An antibody binding a helical surface rich in arginine and acidic residues has to pair charges in competition with water while also covering the nonpolar side chains between them. The target here, a PE family protein from Amycolatopsis, poses this problem to an antibody Fv. Nothing below is measured: structures and outcomes alike are computed predictions. Residues are numbered sequentially along each chain, not by an antibody convention.

Target: MSDTQCYYGQMRGRARQLVSKLDDAMNDLVLVEAAVEEVLRADMDNPGELSTTDGADLRQFLDSAQLAVRAAERIANEHVRDVERAMQRLGLMPEKVSA

Starting design, the initial lead: VH: EVQLQQSGAELVRPGASVKLSCTASGFSINDYYMHWVKQRPEQGLEWIGRINPGDGSTRYAPKFQDKATITADTSSNTAYLQLSSLTSEDTAVYYCTREDYYGDTGMDYWGQGTTLTVSS VL: DIQMTQTTSSLSASLGDRVTISCRASQDIGKFLNWYQQKPDGTVKLLIYYADELQSGVPSRFSGSGSGTDYSLTISNLEQEDIATYFCQQDLNLPYTFGGGTKLEIK

Modelled complex:
């Protein structure tokens, strides 16, 4: 394996790992969203247990975090595609196969 | 040329199961999420779920969690949708579509659709 | 789940017209919004991704815009082949969800 092939292979692997970690983070945020919705539902059923302002603040922070993680995922995805295109131009990556 | 060829129309009885297929040409399904989308007459599109054929992992919309099973066979470059315990609510056109595995470009190629009719 | 709303279910316009189709999300989706065309024969094509990026092979008379919760698809210089139903779809979170569609007819 050439030094160039090893270098781009490592770059592709690191970028793919980042995408995997961001996918895990998005899945965790889905679980947090479910917990926030349960808290907001409980507050509606028992007013005064939690401030409705506190629930709205949590929802807003959750929405902002989801957008931030999804935006980071988009950047990481673009990096993977850029590395793969570079490898294809250099003949370091197999062509996709027609069935 | 990228193509997704779906299996032919199905007429089935309530309570039965059916397995629809989607065969890709011009690309390897290993490099893409494969999605299934339902469309009933006079209704919108509903996302059923997706599979990553590389590791076999799946994600489903909650309403399809107990209805649908998505699988893939990378050696035949084919994705499958199995629907169980069929009812009249399952009468629809079912589309397969692909999304770049690192995909922020949407679902860019769609199969022709398979019409499923559930009738007693 | 993120709800996508297209309040106009049917739209008539003349050839050569400029047509705008609206889509609203139930929360900020950060431009993670795609547009699809479904022809009368059922053929579905991606037109626009990430709110305003034109898919390869799609005529430049199609354009997308919007941010936050409000998005639109614009077709300039309407042509006969543009008879179709147009769907928006969010890909911020799973499950992916679609608008109800806007059917475009030509007078």

The first mutant combines heavy-chain R59Q with light-chain G30A. Heavy-chain Arg59 hydrogen-bonds to target Asn27, while Gly30 grazes target Leu67. The pair is predicted to make the Fv a far poorer binder than the current lead. No reliable complex emerges, and either the shorter, neutral glutamine or the added methyl group could be responsible.

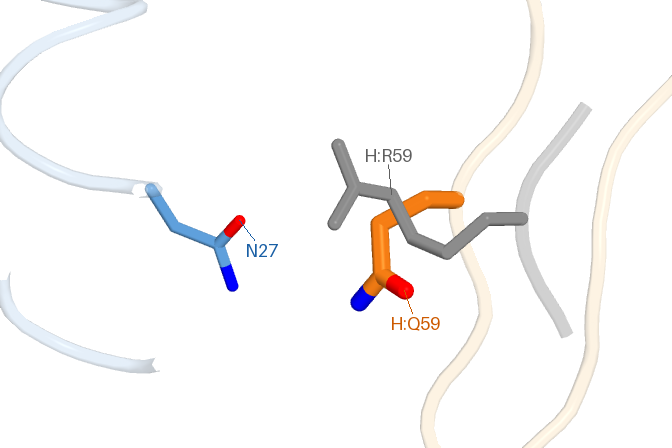
Heavy-chain R59Q beside target Asn27, with the old side chain gray, the new one orange and target residues blue. Each close-up shows one of several predicted models, with close polar atoms joined by dashes; the text goes by what most predictions agree on, which may be fewer bonds.

Heavy-chain D104V and T105Y alter neighbors in CDR-H3. Asp104 forms a salt bridge with target Arg70 and hydrogen-bonds to Arg74 and Asn77; Thr105 has no steady partner. The substitutions are expected to weaken binding greatly. The binding geometry becomes uncertain, plausibly because valine cannot pair with arginine, although the bulky tyrosine may contribute.

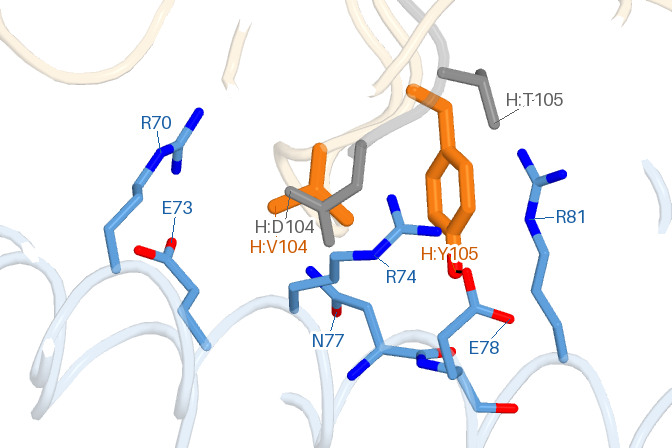
Heavy-chain D104V and T105Y near target Arg70, Arg74 and Asn77.

Light-chain D28Y and Y50E replace residues that rest on target Leu67 and Arg74, respectively. This mutant is predicted to bind far less tightly than the current lead, and it finds no dependable placement. Glutamate might complement Arg74, but it removes a ring that covers the arginine. That loss cannot be separated from the added bulk at position 28.

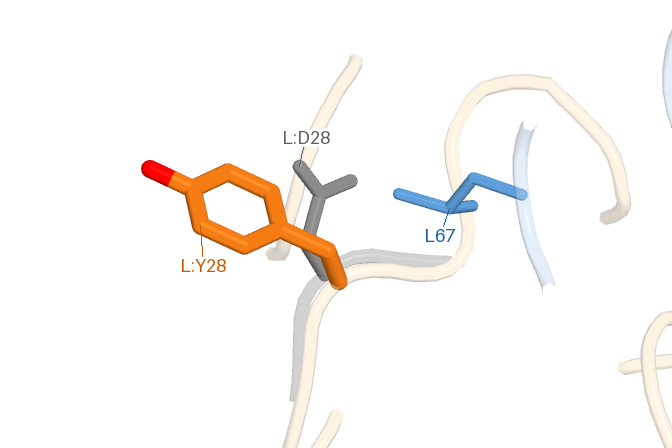
Light-chain D28Y near target Leu67, overlaid on the lead's pose.

Heavy-chain D100I is paired with Y102R. Asp100 only brushes target Arg81, whereas Tyr102 lies against target Arg16, Val19 and Val80 and hydrogen-bonds to Arg16 and, through backbone, to Arg81. The modelled result is a poorer binder, with unresolved contacts. Removing an acid and adding a base near target arginines may cause repulsion.

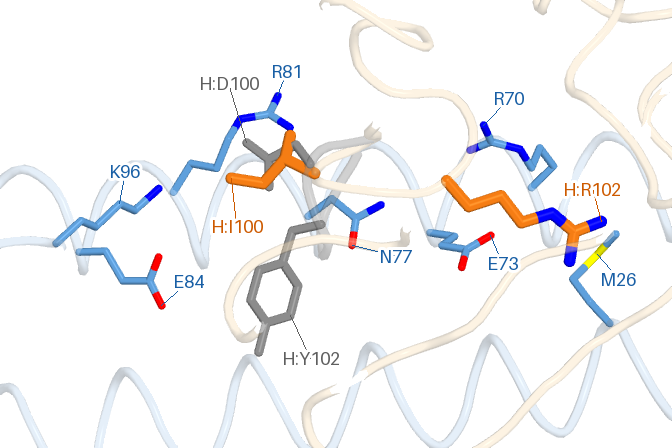
Heavy-chain Y102R and D100I near target Asn77, Arg81 and Lys96, overlaid on the lead's pose.

Heavy-chain R59L and light-chain L92F change the partner of target Asn27 and a leucine that packs against target Leu67 and Arg70. Together they are expected to weaken binding sharply. No trustworthy pose results. Leucine cannot supply the arginine's hydrogen bond, and phenylalanine may crowd the helix, but neither effect is isolated.

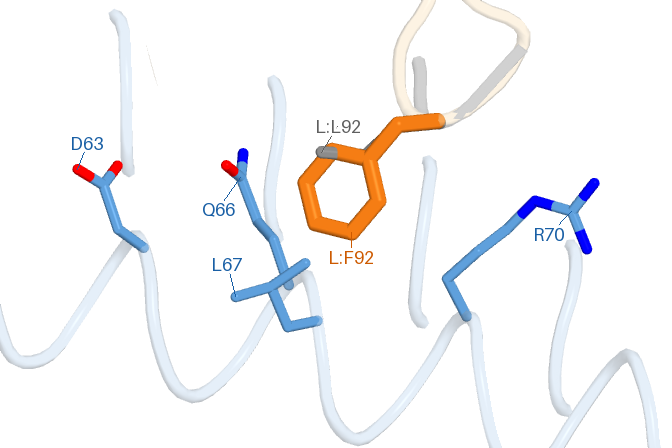
Light-chain L92F near target Gln66, Leu67 and Arg70, overlaid on the lead's pose.

Light-chain F32Y adds a hydroxyl to a ring lying on target Arg70 and Arg74. Taken alone, this mutant is predicted to bind much less tightly than the current lead. The model cannot place it with confidence, and the contacts do not explain so large a response.

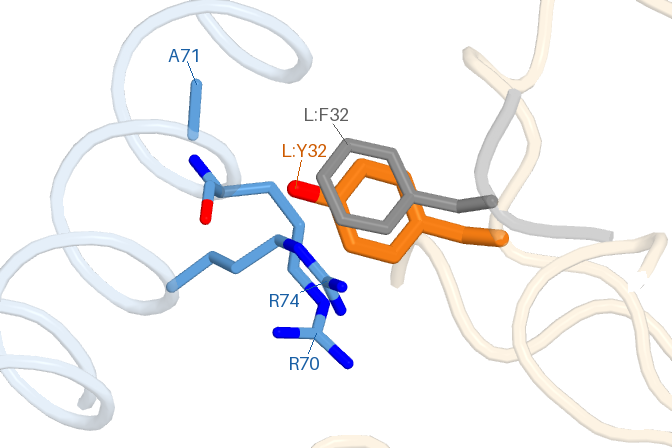
Light-chain F32Y beside target Arg70, Ala71 and Arg74.

Heavy-chain Y102H shrinks the ring that spans target Arg16, Val19 and Val80. The prediction is a poorer binder than the current lead. Histidine touches Val80 and Asn77, making a backbone hydrogen bond with the latter, but loses Arg16, Val19 and Arg81. A larger, less polar ring probably fills this patch better.

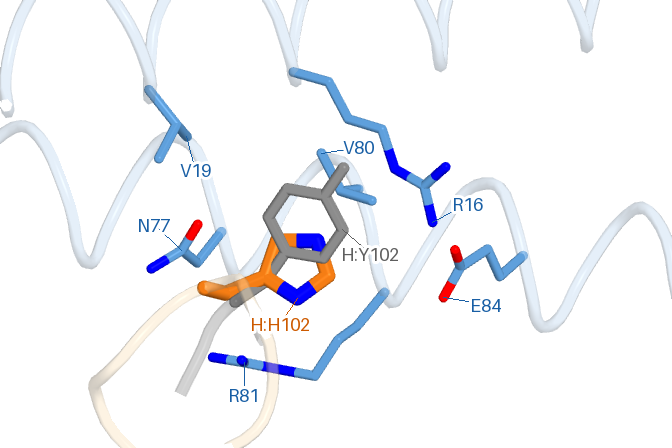
Heavy-chain Y102H among target Arg16, Val19, Asn77 and Val80.

Heavy-chain Y102F and D104Y remove the hydroxyl from that same ring and the carboxylate that pairs with target Arg70. They are expected to weaken binding greatly, and no credible complex forms. Both mutants lacking Asp104 fare badly, which suggests that its charge matters, though each carries another substitution.

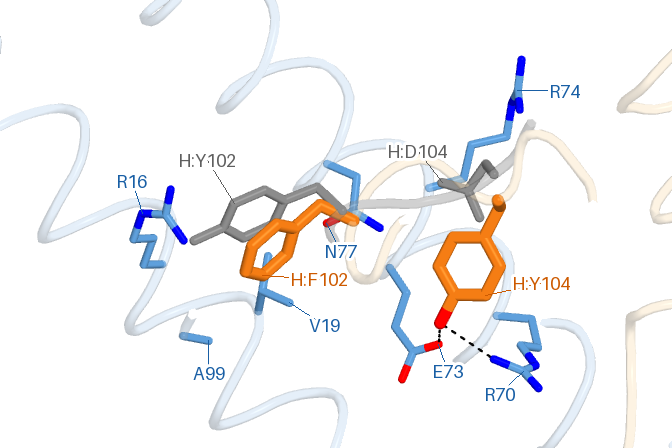
Heavy-chain Y102F and D104Y near target Arg16, Val19, Arg70 and Arg74.

Light-chain P95R replaces a CDR-L3 proline that has no steady target contact. Taken alone, this mutant is predicted to bind more tightly, and it becomes the current lead. Arg95 packs against target Val30. Elsewhere, heavy-chain Arg59 gains salt bridges to target Asp23 and Asp24, while heavy-chain Asp104 loses its backbone hydrogen bond with Arg74. The benefit may therefore come from both direct packing and a resettling of the interface.

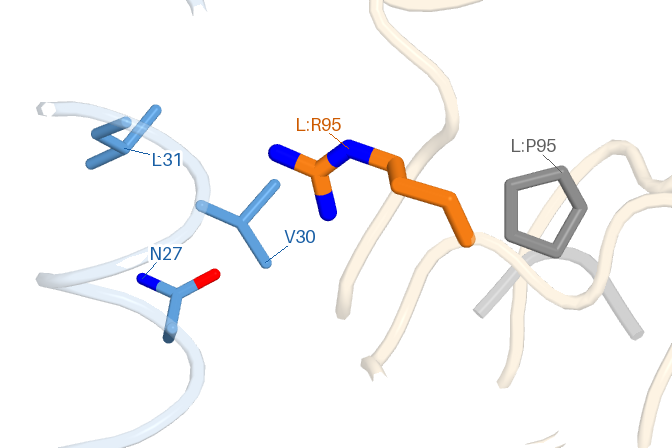
Light-chain P95R near target Asn27, Val30 and Leu31.

On this background, heavy-chain Y101L is combined with light-chain F32Y. Tyr101 skims target Asn77, and Phe32 covers target Arg70 and Arg74. The pair is predicted to make a better binder, and both substitutions pass into the current lead. The new residues keep the old contacts, and light-chain Asp1 approaches the like-charged target Glu33, so the contacts do not explain the gain. Given its earlier result, the effect of F32Y seems to depend on Leu101, Arg95 or both.

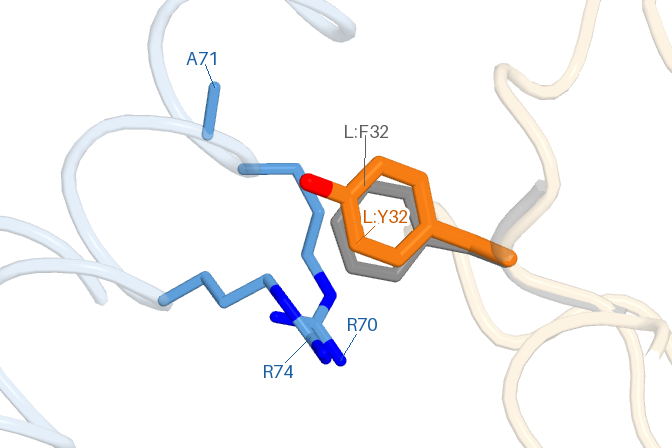
Light-chain F32Y against target Arg70, Ala71 and Arg74.

Heavy-chain R50K and light-chain L92E alter an arginine paired with target Asp23 and the leucine on target Gln66, Leu67 and Arg70. They are expected to weaken binding severely, leaving the pose in doubt. Lysine may not reproduce the arginine's salt-bridge geometry, or glutamate may sit poorly against Leu67.

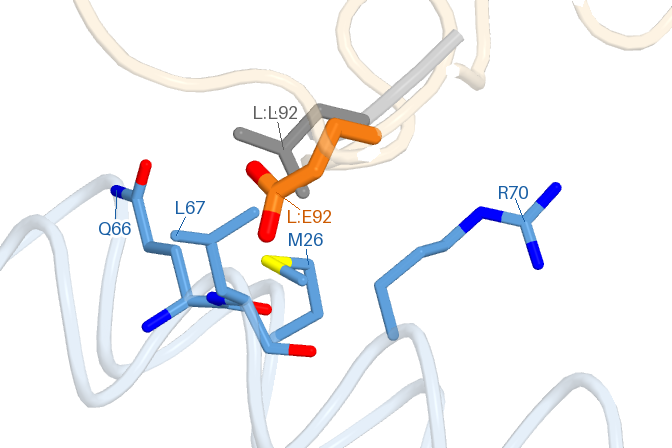
Light-chain L92E near target Gln66, Leu67 and Arg70, overlaid on the lead's pose.

Light-chain L92K changes that leucine alone. This mutant is computed to bind about as tightly as the current lead, which is retained. Lysine keeps Gln66 and Leu67, gives up Arg70 and hydrogen-bonds to the backbone of target Asp63. Light-chain Tyr32 also reaches Leu67, and light-chain Asp1 leaves target Glu33 and Glu37. Lysine's long hydrocarbon stem probably stands in for leucine.

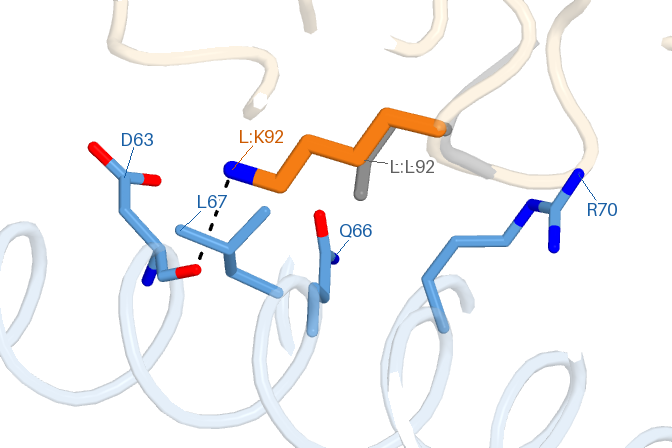
Light-chain L92K among target Asp63, Gln66, Leu67 and Arg70.

Heavy-chain Y109F trims a residue that scarcely meets target Ala99. The modelled result is an equivalent binder, and the lead is unchanged. Phenylalanine makes no steady contact, suggesting that the hydroxyl contributes little.

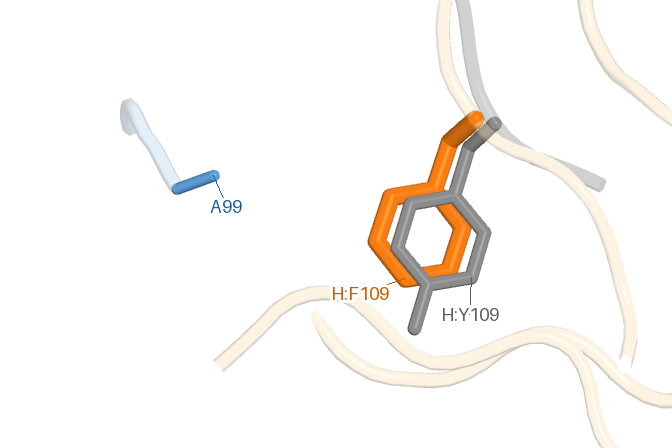
Heavy-chain Y109F near target Ala99.

Heavy-chain D100E accompanies Y102F. In the current lead, Asp100 pairs with target Lys96, and Tyr102 packs on target Arg16, Val19, Asn77 and Val80. The substitutions are expected to leave binding as it is and are not adopted. The same contacts persist, so the charge at 100 and the ring at 102 appear to suffice. This also points toward D104Y in the earlier pairing, although the background differs.

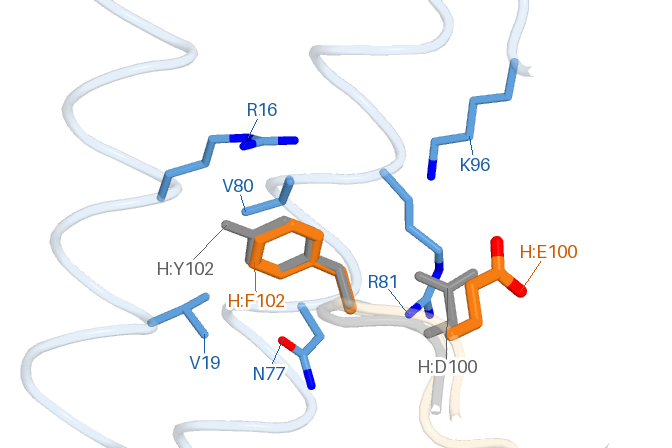
Heavy-chain Y102F and D100E near target Arg16, Val19, Val80 and Lys96.

Heavy-chain G103E and light-chain D28S replace a glycine whose backbone hydrogen-bonds to target Arg81 and an aspartate resting on target Leu67. This mutant is predicted to bind about as tightly as the current lead, which stays in place. Glutamate exchanges the backbone bond for packing and a salt bridge with Arg81, while serine nearly loses Leu67. The effects may cancel, or both may be small.

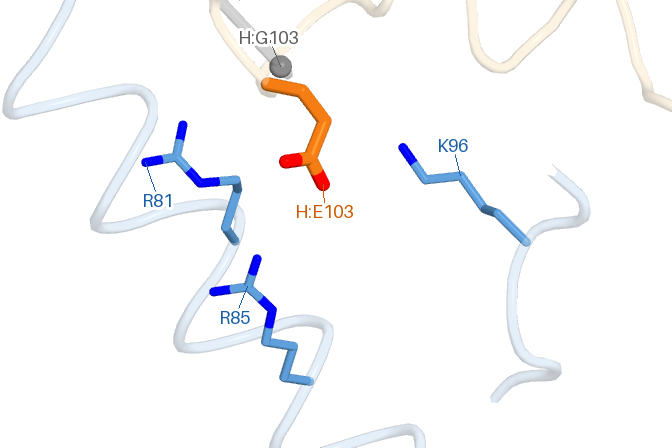
Heavy-chain G103E near target Arg81, Arg85 and Lys96.

The best design overall carries heavy-chain Y101L with light-chain F32Y and P95R. It has a confidently modelled interface and is predicted to bind far better than the starting design.

Final design: VH: EVQLQQSGAELVRPGASVKLSCTASGFSINDYYMHWVKQRPEQGLEWIGRINPGDGSTRYAPKFQDKATITADTSSNTAYLQLSSLTSEDTAVYYCTREDLYGDTGMDYWGQGTTLTVSS VL: DIQMTQTTSSLSASLGDRVTISCRASQDIGKYLNWYQQKPDGTVKLLIYYADELQSGVPSRFSGSGSGTDYSLTISNLEQEDIATYFCQQDLNLRYTFGGGTKLEIK

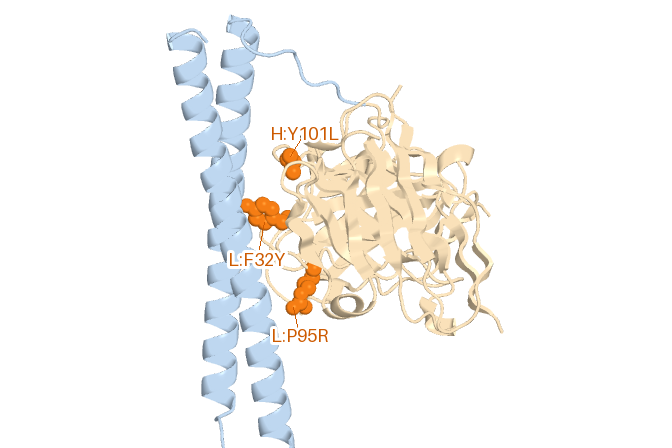
The final complex, with the target pale blue, the binder pale orange and side chains that differ from the start as orange spheres.

For this target, the predictions favor matched charges flanked by close packing. Heavy-chain Asp104 and light-chain Asp91 meet target Arg70, with Asp104 also reaching Arg81. Heavy-chain Arg50 and Arg59 meet the acidic patch of target Asp23 and Asp24, and either acid at heavy-chain 100 serves target Lys96. Heavy-chain 102 suits tyrosine or phenylalanine over target Val19 and Val80, and the rings at light-chain 32 and 50 cover target Arg74. Light-chain 92 accepts leucine or lysine against target Leu67, and light-chain 95 favors arginine over proline beside target Val30.

The predictions argue against histidine at heavy-chain 102 and against light-chain F32Y on its own in the starting design. With less certainty, because these substitutions come only in pairs, they also discourage replacing heavy-chain Arg50, Arg59 or Asp104 or light-chain Tyr50, and placing arginine at heavy-chain 102 or phenylalanine or glutamate at light-chain 92.